Engineer: The target is a Pseudomonas response regulator receiver protein: MPIISVSSTEEPVSGSVVIVEDDPLMHRLIVEIFTDLGADSIGFFSADEALMHLLQSKIPCALLITDSTLPGQLYGKELAMMVHQRWPSTPIIVTTGYGTEVSRDLPAGVAFLQKPWSLDQLVQTARHMLKNGH

The starting minibinder is: QKYPKEYIKEFRKPYRRAVIEIFRLIINYKKNDGGKSKRDKYEIKRLIEDLIEEVEELLEEFEESDHGHDHEFARFLRSLLSFLKLLLAFVD

Co-folded model of the target and the binder:
């Protein structure tokens, strides 16, 4: 049992999950966990590249997971707001770092996870949002 | 100095706002797939090209100074320039 413990439910996470995370270890872990749960996981190291991918896709992604602090011209919050504005039904999880202020009114469909957060919390948040995505 | 280190975030803001606005225009252009106009695409490309030209001119100023190559704002501008060229190709 070397991988991080996730819910014992057998319900898969289906659909395209776009993951934006610039830390190489965390990036790999999140992509692998959602892939193992059944998602078509696609990882990016910057919000700029992720948004270009999303704008090329014919189908909106089922879930966006983005870190708030990222290299490039867009931060995770700008990415989240643009995706929410363009695809209001797409659930979005924004993960934040230590010392980052997150006390804001959240639009529907956007969740914030402040560090320290566990991968199990991320998965449970994702499952909850995907169940309520209608 | 012309670009003091303590104000680098303020010098970056107009360029980050420009990129955000270009993305908003691209989003609107792609959302209108049945009514897309070549004029809208041309206008987006012109905005990107104008920004590329401005960034290239600023980078030339840094190349003329003793410490310009390693200046934090010059590093930002080089990263922005590389991205704008990718974005221009993306728009077509």
């Amino acid at each position: 049992m070397p991988i991080i413990s996730v819910s014992s439910t057998e319900e898969p996470v289906s659909g395209s999950v776009v993951i934006v995370e610039d830390d190489p270890l965390m990036h790999r872990l999140i992509v692998e966990i959602f892939t193992d749960l059944g998602a078509d996981s696609i990882g990016f190291f910057s919000a700029d590249e992720a948004l270009m991918h999303l704008l090329q896709s014919k189908i909106p992604c089922a879930l966006l997971i983005t870190d708030s602090t990222l290299p490039g011209q867009l931060y995770g919050k700008e990415l989240a707001m643009m995706v929410h504005q363009r695809w209001p039904s797409t659930p979005i999880i924004v993960t934040t770092g230590y010392g980052t202020e997150v006390s804001r009114d959240l639009p529907a469909g956007v969740a914030f996870l402040q560090k320290p957060w566990s991968l199990d919390q991320l998965v449970q948040t994702a499952r909850h949002m995907l169940k309520n995505g209608h | 100095q012309k670009y003091p280190k303590e104000y680098i975030k303020e010098f970056r803001k107009p360029y980050r706002r420009a990129v955000i606005e270009i993305f908003r225009l691209i989003i609107n252009y792609k959302k209108n797939d049945g009514g897309k106009s070549k004029r809208d695409k041309y206008e987006i490309k012109r905005l990107i090209e104008d920004l590329i030209e401005e960034v290239e001119e600023l980078l030339e100023e840094f190349e003329e100074s003793d410490h310009g190559h390693d200046h934090e704002f010059a590093r930002f501008l080089r990263s922005l320039l590389s991205f704008l060229k990718l974005l221009l190709a993306f728009v077509d």

Where do they meet?

Analyst: The target offers helical residues D48, E49, L51, M52, L55, Q56, E78, M82 and R86, and loop residues Q73, L74 and Y75. The binder faces them with helices 1 and 3. Every structure here, and every gain, loss or tie, is computed rather than measured. Each trial edits the binder and is compared with the reference, the best design so far.

Engineer: Trial 1 makes K31L and L80A. Stronger or weaker?

Analyst: Weaker, by prediction. In helix 1, K31 rests against target R86, while leucine only grazes it and Q85. In helix 3, alanine loses L80's contact with target Q73. New contacts elsewhere apparently don't compensate, and either edit could be responsible.

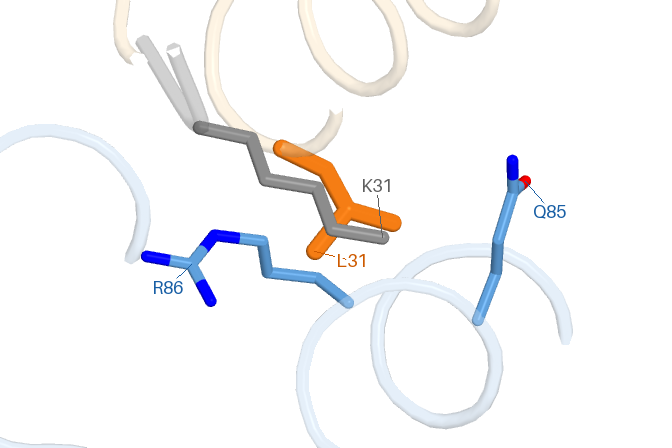
K31L beside target Q85 and R86, with the old side chain gray, the new one orange and target residues blue. These views use one predicted model apiece and draw its polar contacts as dashes; the discussion ignores those that don't recur across predictions.

Engineer: Does trial 2, R16M with L80R, improve binding?

Analyst: No, predicted binding falls sharply, and the variant cannot be placed reliably. In helix 1, R16 hydrogen-bonds to the target's Q73 backbone, lies against Y75 and forms a salt bridge with E78. Methionine can supply neither polar interaction, though the new charge at 80 may also hurt.

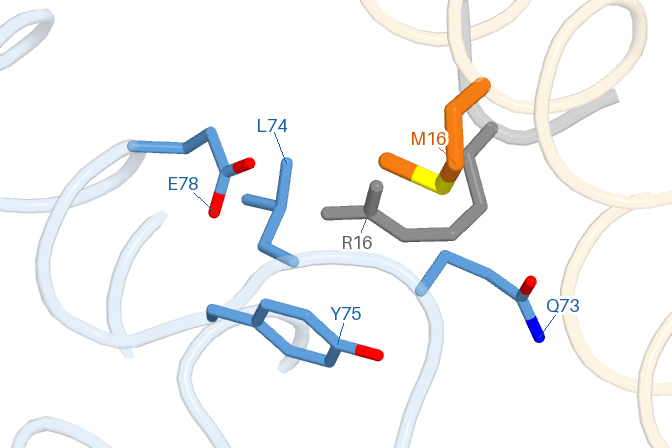
R16M laid onto the earlier pose, with target Q73, L74, Y75 and E78.

Engineer: What does F90I do to complex formation in trial 3?

Analyst: It is predicted to disfavour it. The F90 ring in helix 3 covers target M52, L55 and Q56. Isoleucine may be too small for that patch, but its pose is uncertain.

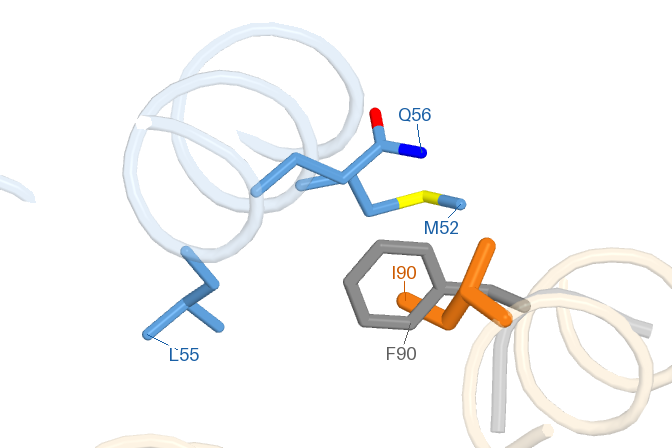
F90I laid onto the earlier pose, with target M52, L55 and Q56.

Engineer: Trial 4 is L80I. Is that a stronger or a weaker binder?

Analyst: Neither; predicted binding is equivalent, so the reference stays. Isoleucine only brushes target Q73, and binder F23 loses target L55. Leucine's closer fit seems to matter little.

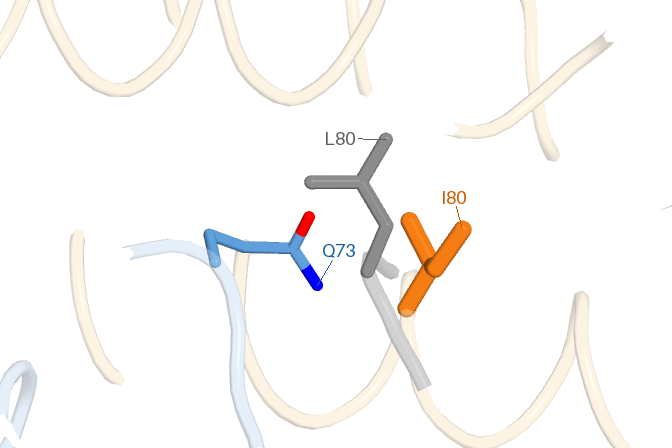
L80I beside target Q73.

Engineer: Is binding better with R16Q and L86F, in trial 5?

Analyst: No, it is predicted to be far worse, with no dependable pose. Glutamine can hydrogen-bond but has no charge to pair with target E78. Phenylalanine adds bulk in helix 3, where binder L86 just skims target M52. Both edits remain suspects.

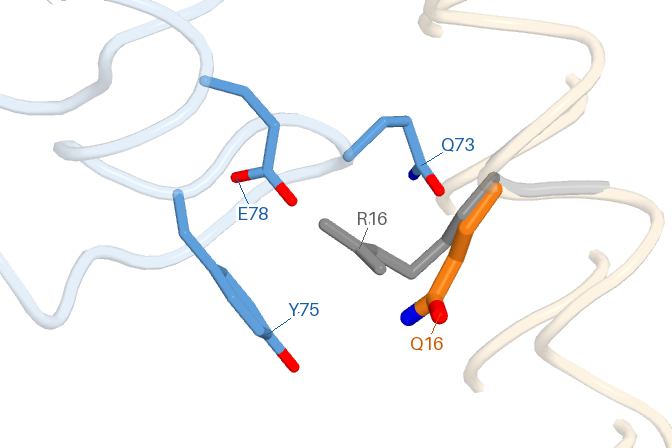
R16Q laid onto the earlier pose, with target Q73, Y75 and E78.

Engineer: How do R24E, I27V and L80S affect the complex in trial 6?

Analyst: They are predicted to disfavour it and leave its arrangement unclear. In helix 1, R24 hydrogen-bonds to target Q85, and I27 nestles against target L55, M82 and R86. Reversing a charge and shortening two hydrophobic side chains gives several possible causes.

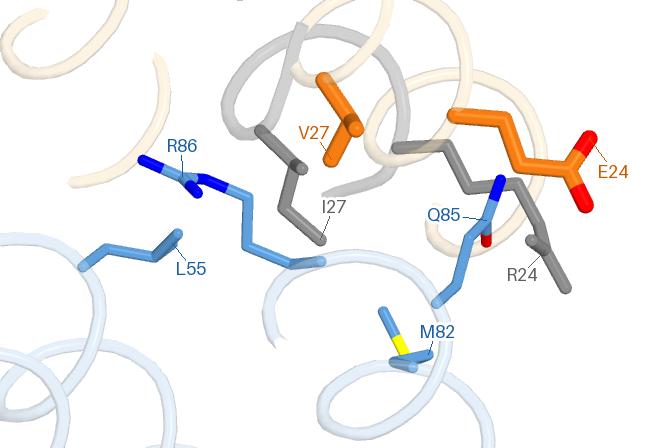
I27V and R24E with target L55, M82, Q85 and R86.

Engineer: Which way does F76Y go in trial 7, stronger or weaker?

Analyst: Stronger, by prediction, and it becomes the reference. F76, in helix 3, hardly reaches target Q73. Tyrosine settles against it and forms a hydrogen bond. The added hydroxyl plausibly suits the glutamine's polar amide.

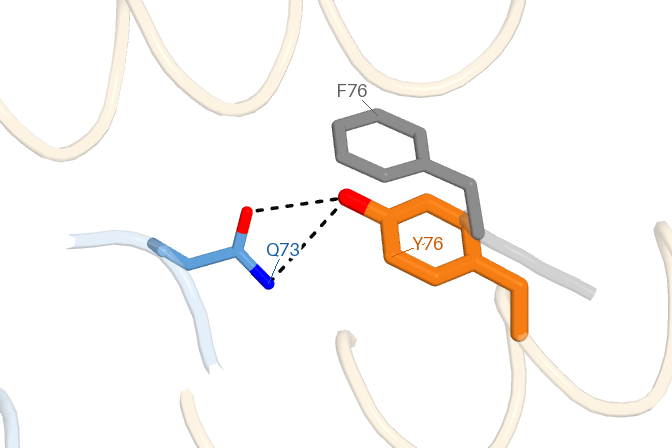
F76Y beside target Q73.

Engineer: Trial 8 pairs K30R with L87M. Does binding improve?

Analyst: No, predicted binding declines. In helix 1, K30's contact with target L55 becomes a hydrogen bond to that residue's backbone. In helix 3, methionine meets target M52 as leucine does. Binder I20 loses target E78, but the contacts offer no clear explanation.

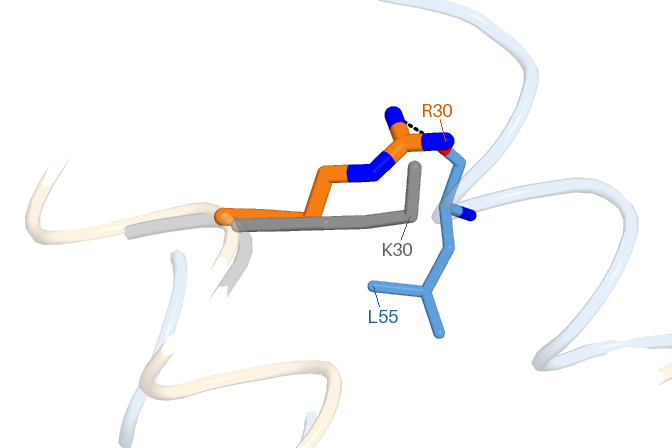
K30R beside target L55.

Engineer: What is the effect of I20K, K31G and H67K in trial 9?

Analyst: Complex formation is predicted to be favoured, and all three enter the reference. In helix 1, K20 keeps isoleucine's contacts with target L74, E78 and M82 and adds a salt bridge to E78. Lysine's hydrocarbon stem and charged tip suit that mixed surface. G31 all but lets go of target R86, and loop position 67 has no lasting contact either way. The salt bridge is a plausible cause, but it isn't isolated.

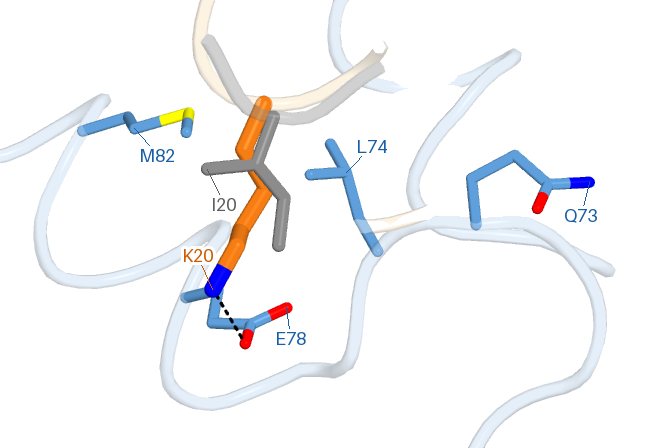
I20K with target Q73, L74, E78 and M82.

Engineer: Is F83Y, in trial 10, stronger or weaker than that reference?

Analyst: Much weaker, by prediction. In helix 3, F83 lies against target D48 and M52. Tyrosine keeps both, hydrogen-bonds to D48 and reaches Q73. However, binder R12, K30 and Y76 lose their contacts with target G72, L55 and Q73, respectively. The longer side chain may unsettle the surrounding fit.

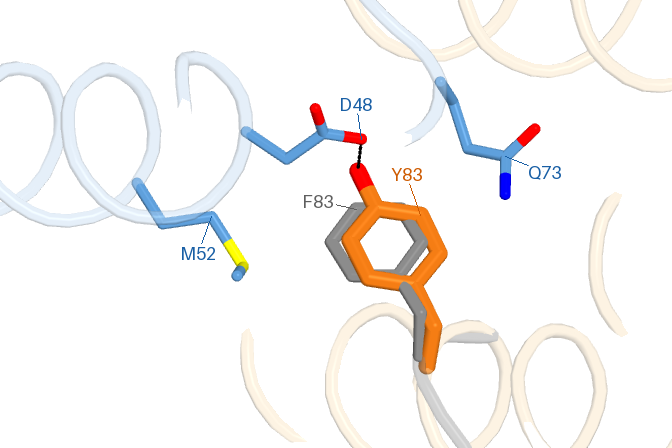
F83Y with target D48, M52 and Q73.

Engineer: Do R16A, K20L and L86A improve binding in trial 11?

Analyst: No, predicted binding drops steeply, and no trustworthy pose emerges. The edits remove both positive partners of target E78 and shorten binder L86, which now rests on target M52. Leaving E78 unpaired is a likely cost.

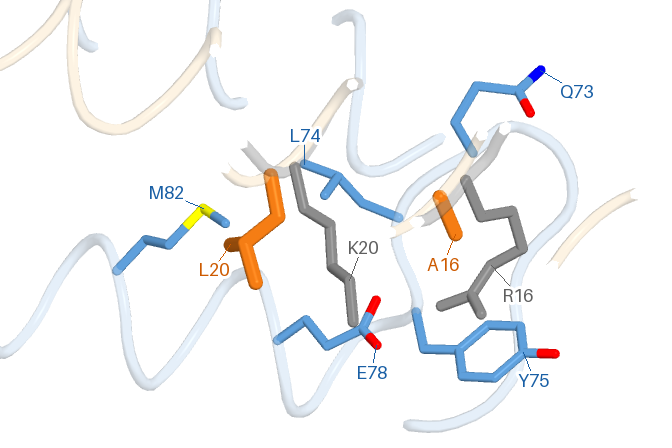
K20L and R16A laid onto the earlier pose, with target Q73, L74, Y75, E78 and M82.

Engineer: What happens to the complex with R16Y, F23M and K30V in trial 12?

Analyst: It is predicted to be strongly disfavoured, with its geometry unresolved. The edits remove R16's charge, shorten the side chain touching target L55, and replace the helix 1 ring spanning target D48, L51, M52 and L74. Every variant lacking R16 has fared very badly, though always with other edits present.

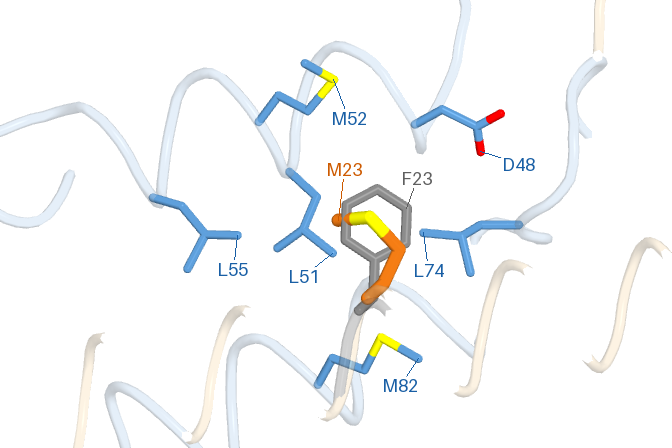
F23M laid onto the earlier pose, with target D48, L51, M52, L55, L74 and M82.

Engineer: Trial 13 takes I27V alone. Stronger or weaker?

Analyst: The prediction is weaker. Valine keeps target L55 and R86 and picks up L51, but loses M82. Isoleucine's extra carbon probably fills this hydrophobic patch better.

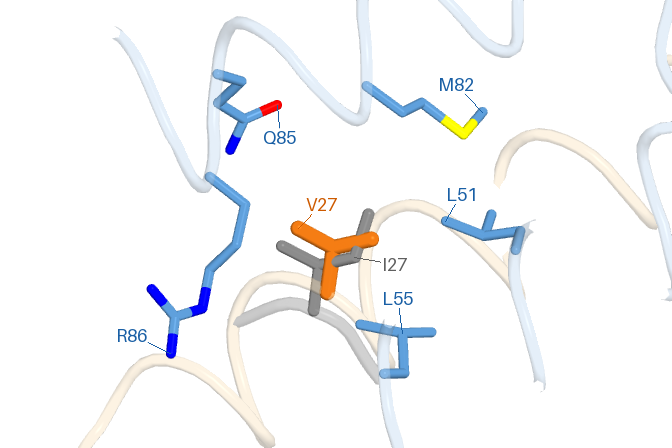
I27V with target L51, L55, M82, Q85 and R86.

Engineer: Does F23L bind better in trial 14?

Analyst: No, predicted binding declines. Leucine keeps target L51 and L74 and gains M82, but gives up D48 and M52. Binder R16 and V19 also stop nestling against target Q73. This spot seems to need the ring's breadth as well as its hydrophobicity.

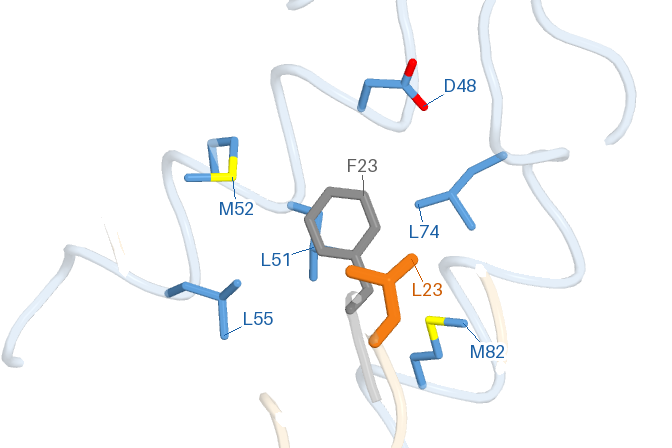
F23L with target D48, L51, M52, L55, L74 and M82.

Engineer: How does the complex respond to F83N and L87I in trial 15?

Analyst: It is predicted to be favoured, and this becomes the reference. N83 gives up target M52 but stays against D48 and hydrogen-bonds to it. I87 maintains contact with target M52, and binder L86 gains target E49. Tyrosine also bonded to D48, so that bond alone is insufficient. Asparagine's compactness may help, but so may I87.

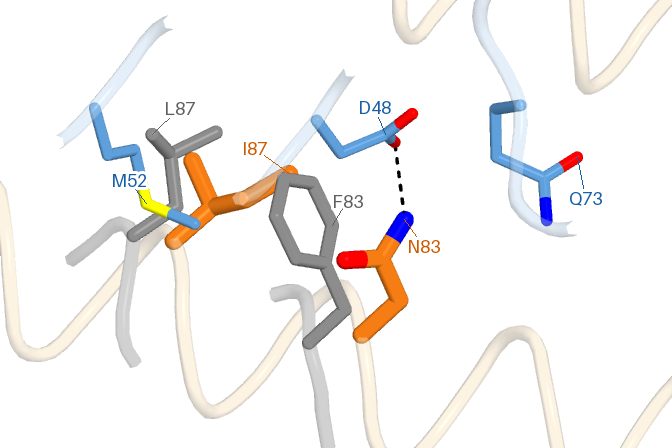
F83N and L87I with target D48, M52 and Q73.

Engineer: Is F90Y the stronger or the weaker binder in trial 16?

Analyst: The weaker, by prediction. Tyrosine retains target M52 and Q56 but loses L55, and binder L86 loses target E49. The hydroxyl finds no hydrogen bond on the target and may shift the ring.

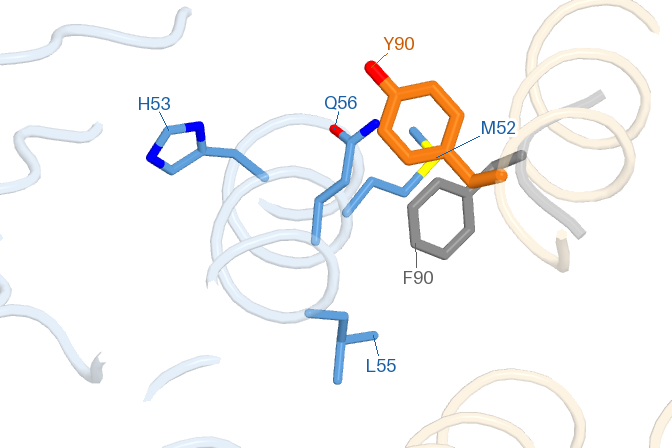
F90Y with target M52, H53, L55 and Q56.

Engineer: Does N83K improve binding in trial 17?

Analyst: No, predicted binding is far worse. Lysine leaves target D48 for a hydrogen bond with S46 and a salt bridge with E49. Binder L86 and I87 lose target E49 and M52, respectively. The long side chain seems to gain its polar partners at the expense of close packing.

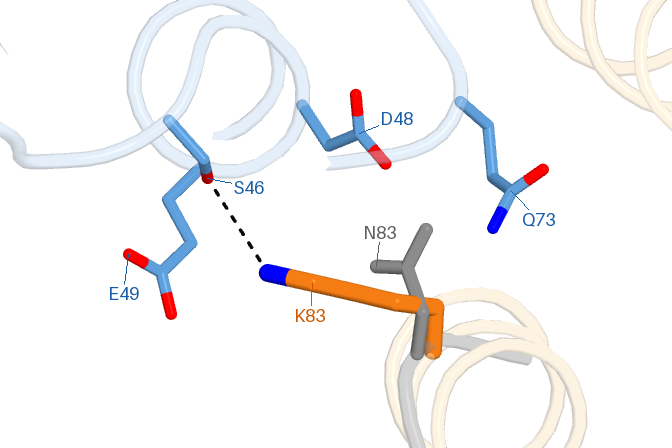
N83K with target S46, D48, E49 and Q73.

Engineer: What do R24L and N83K together do in trial 18?

Analyst: They are predicted to disfavour the complex strongly. Leucine touches target M82, as R24 does in the reference. K83 again trades target D48 for E49, with the same losses at binder L86 and I87. N83K alone could account for the drop.

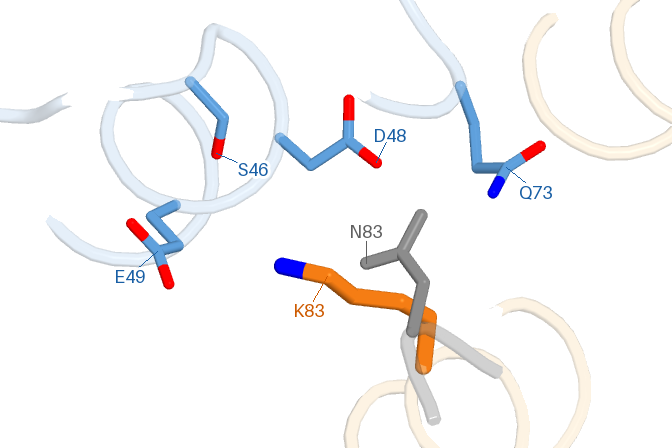
N83K with target S46, D48, E49 and Q73.

Engineer: Trial 19 combines E56K and F90Y. Stronger or weaker?

Analyst: Weaker, by prediction. Binder position 56, in helix 2, has no persistent target contact with either charge. Y90 again loses target L55, and binder L86 loses target E49, matching F90Y alone.

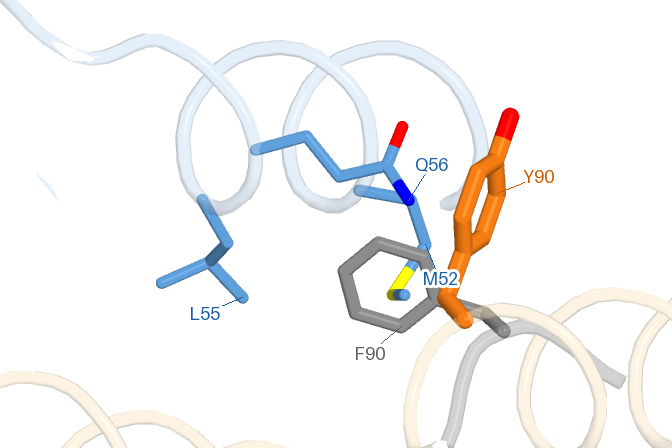
F90Y with target M52, L55 and Q56.

Engineer: Which design is best overall?

Analyst: The one from trial 15, carrying I20K, K31G, H67K, F76Y, F83N and L87I. It is predicted to bind far better than the start, with a confidently modelled interface: QKYPKEYIKEFRKPYRRAVKEIFRLIINYKGNDGGKSKRDKYEIKRLIEDLIEEVEELLEEFEESDKGHDHEFARYLRSLLSNLKLILAFVD

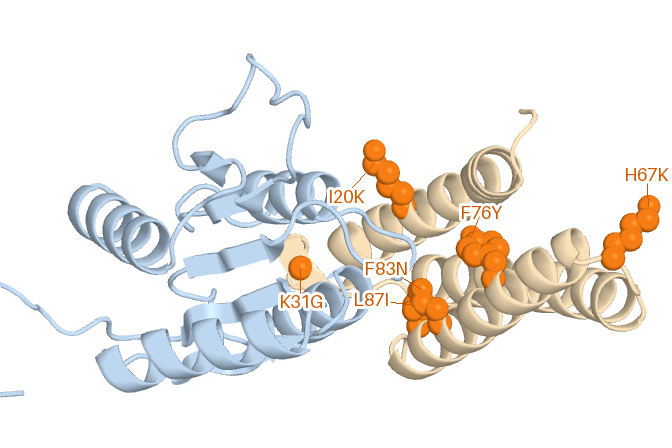
The final complex, with the target pale blue, the binder pale orange and side chains that differ from the start as orange spheres.

Engineer: What does this target want from a binder?

Analyst: The predictions favour hydrophobic coverage of target L51, M52, L55, L74 and M82. That comes from phenylalanines at binder 23 and 90 and isoleucine at 27, supported by L86 and I87.

Around that patch, they favour well-fitted polar groups. Binder R16 engages target E78 and the Q73 backbone, Y76 bonds to target Q73, and compact N83 bonds to target D48. Binder K20 lies along target L74, E78 and M82, although its salt bridge is absent from the final model. Only Y76's benefit is shown by a single edit.

They argue against shrinking binder 23, 27 or 90, putting tyrosine at 90 or tyrosine or lysine at 83, and, less certainly, replacing R16. An added hydrogen bond or salt bridge can still leave predicted binding worse when neighbouring contacts are lost.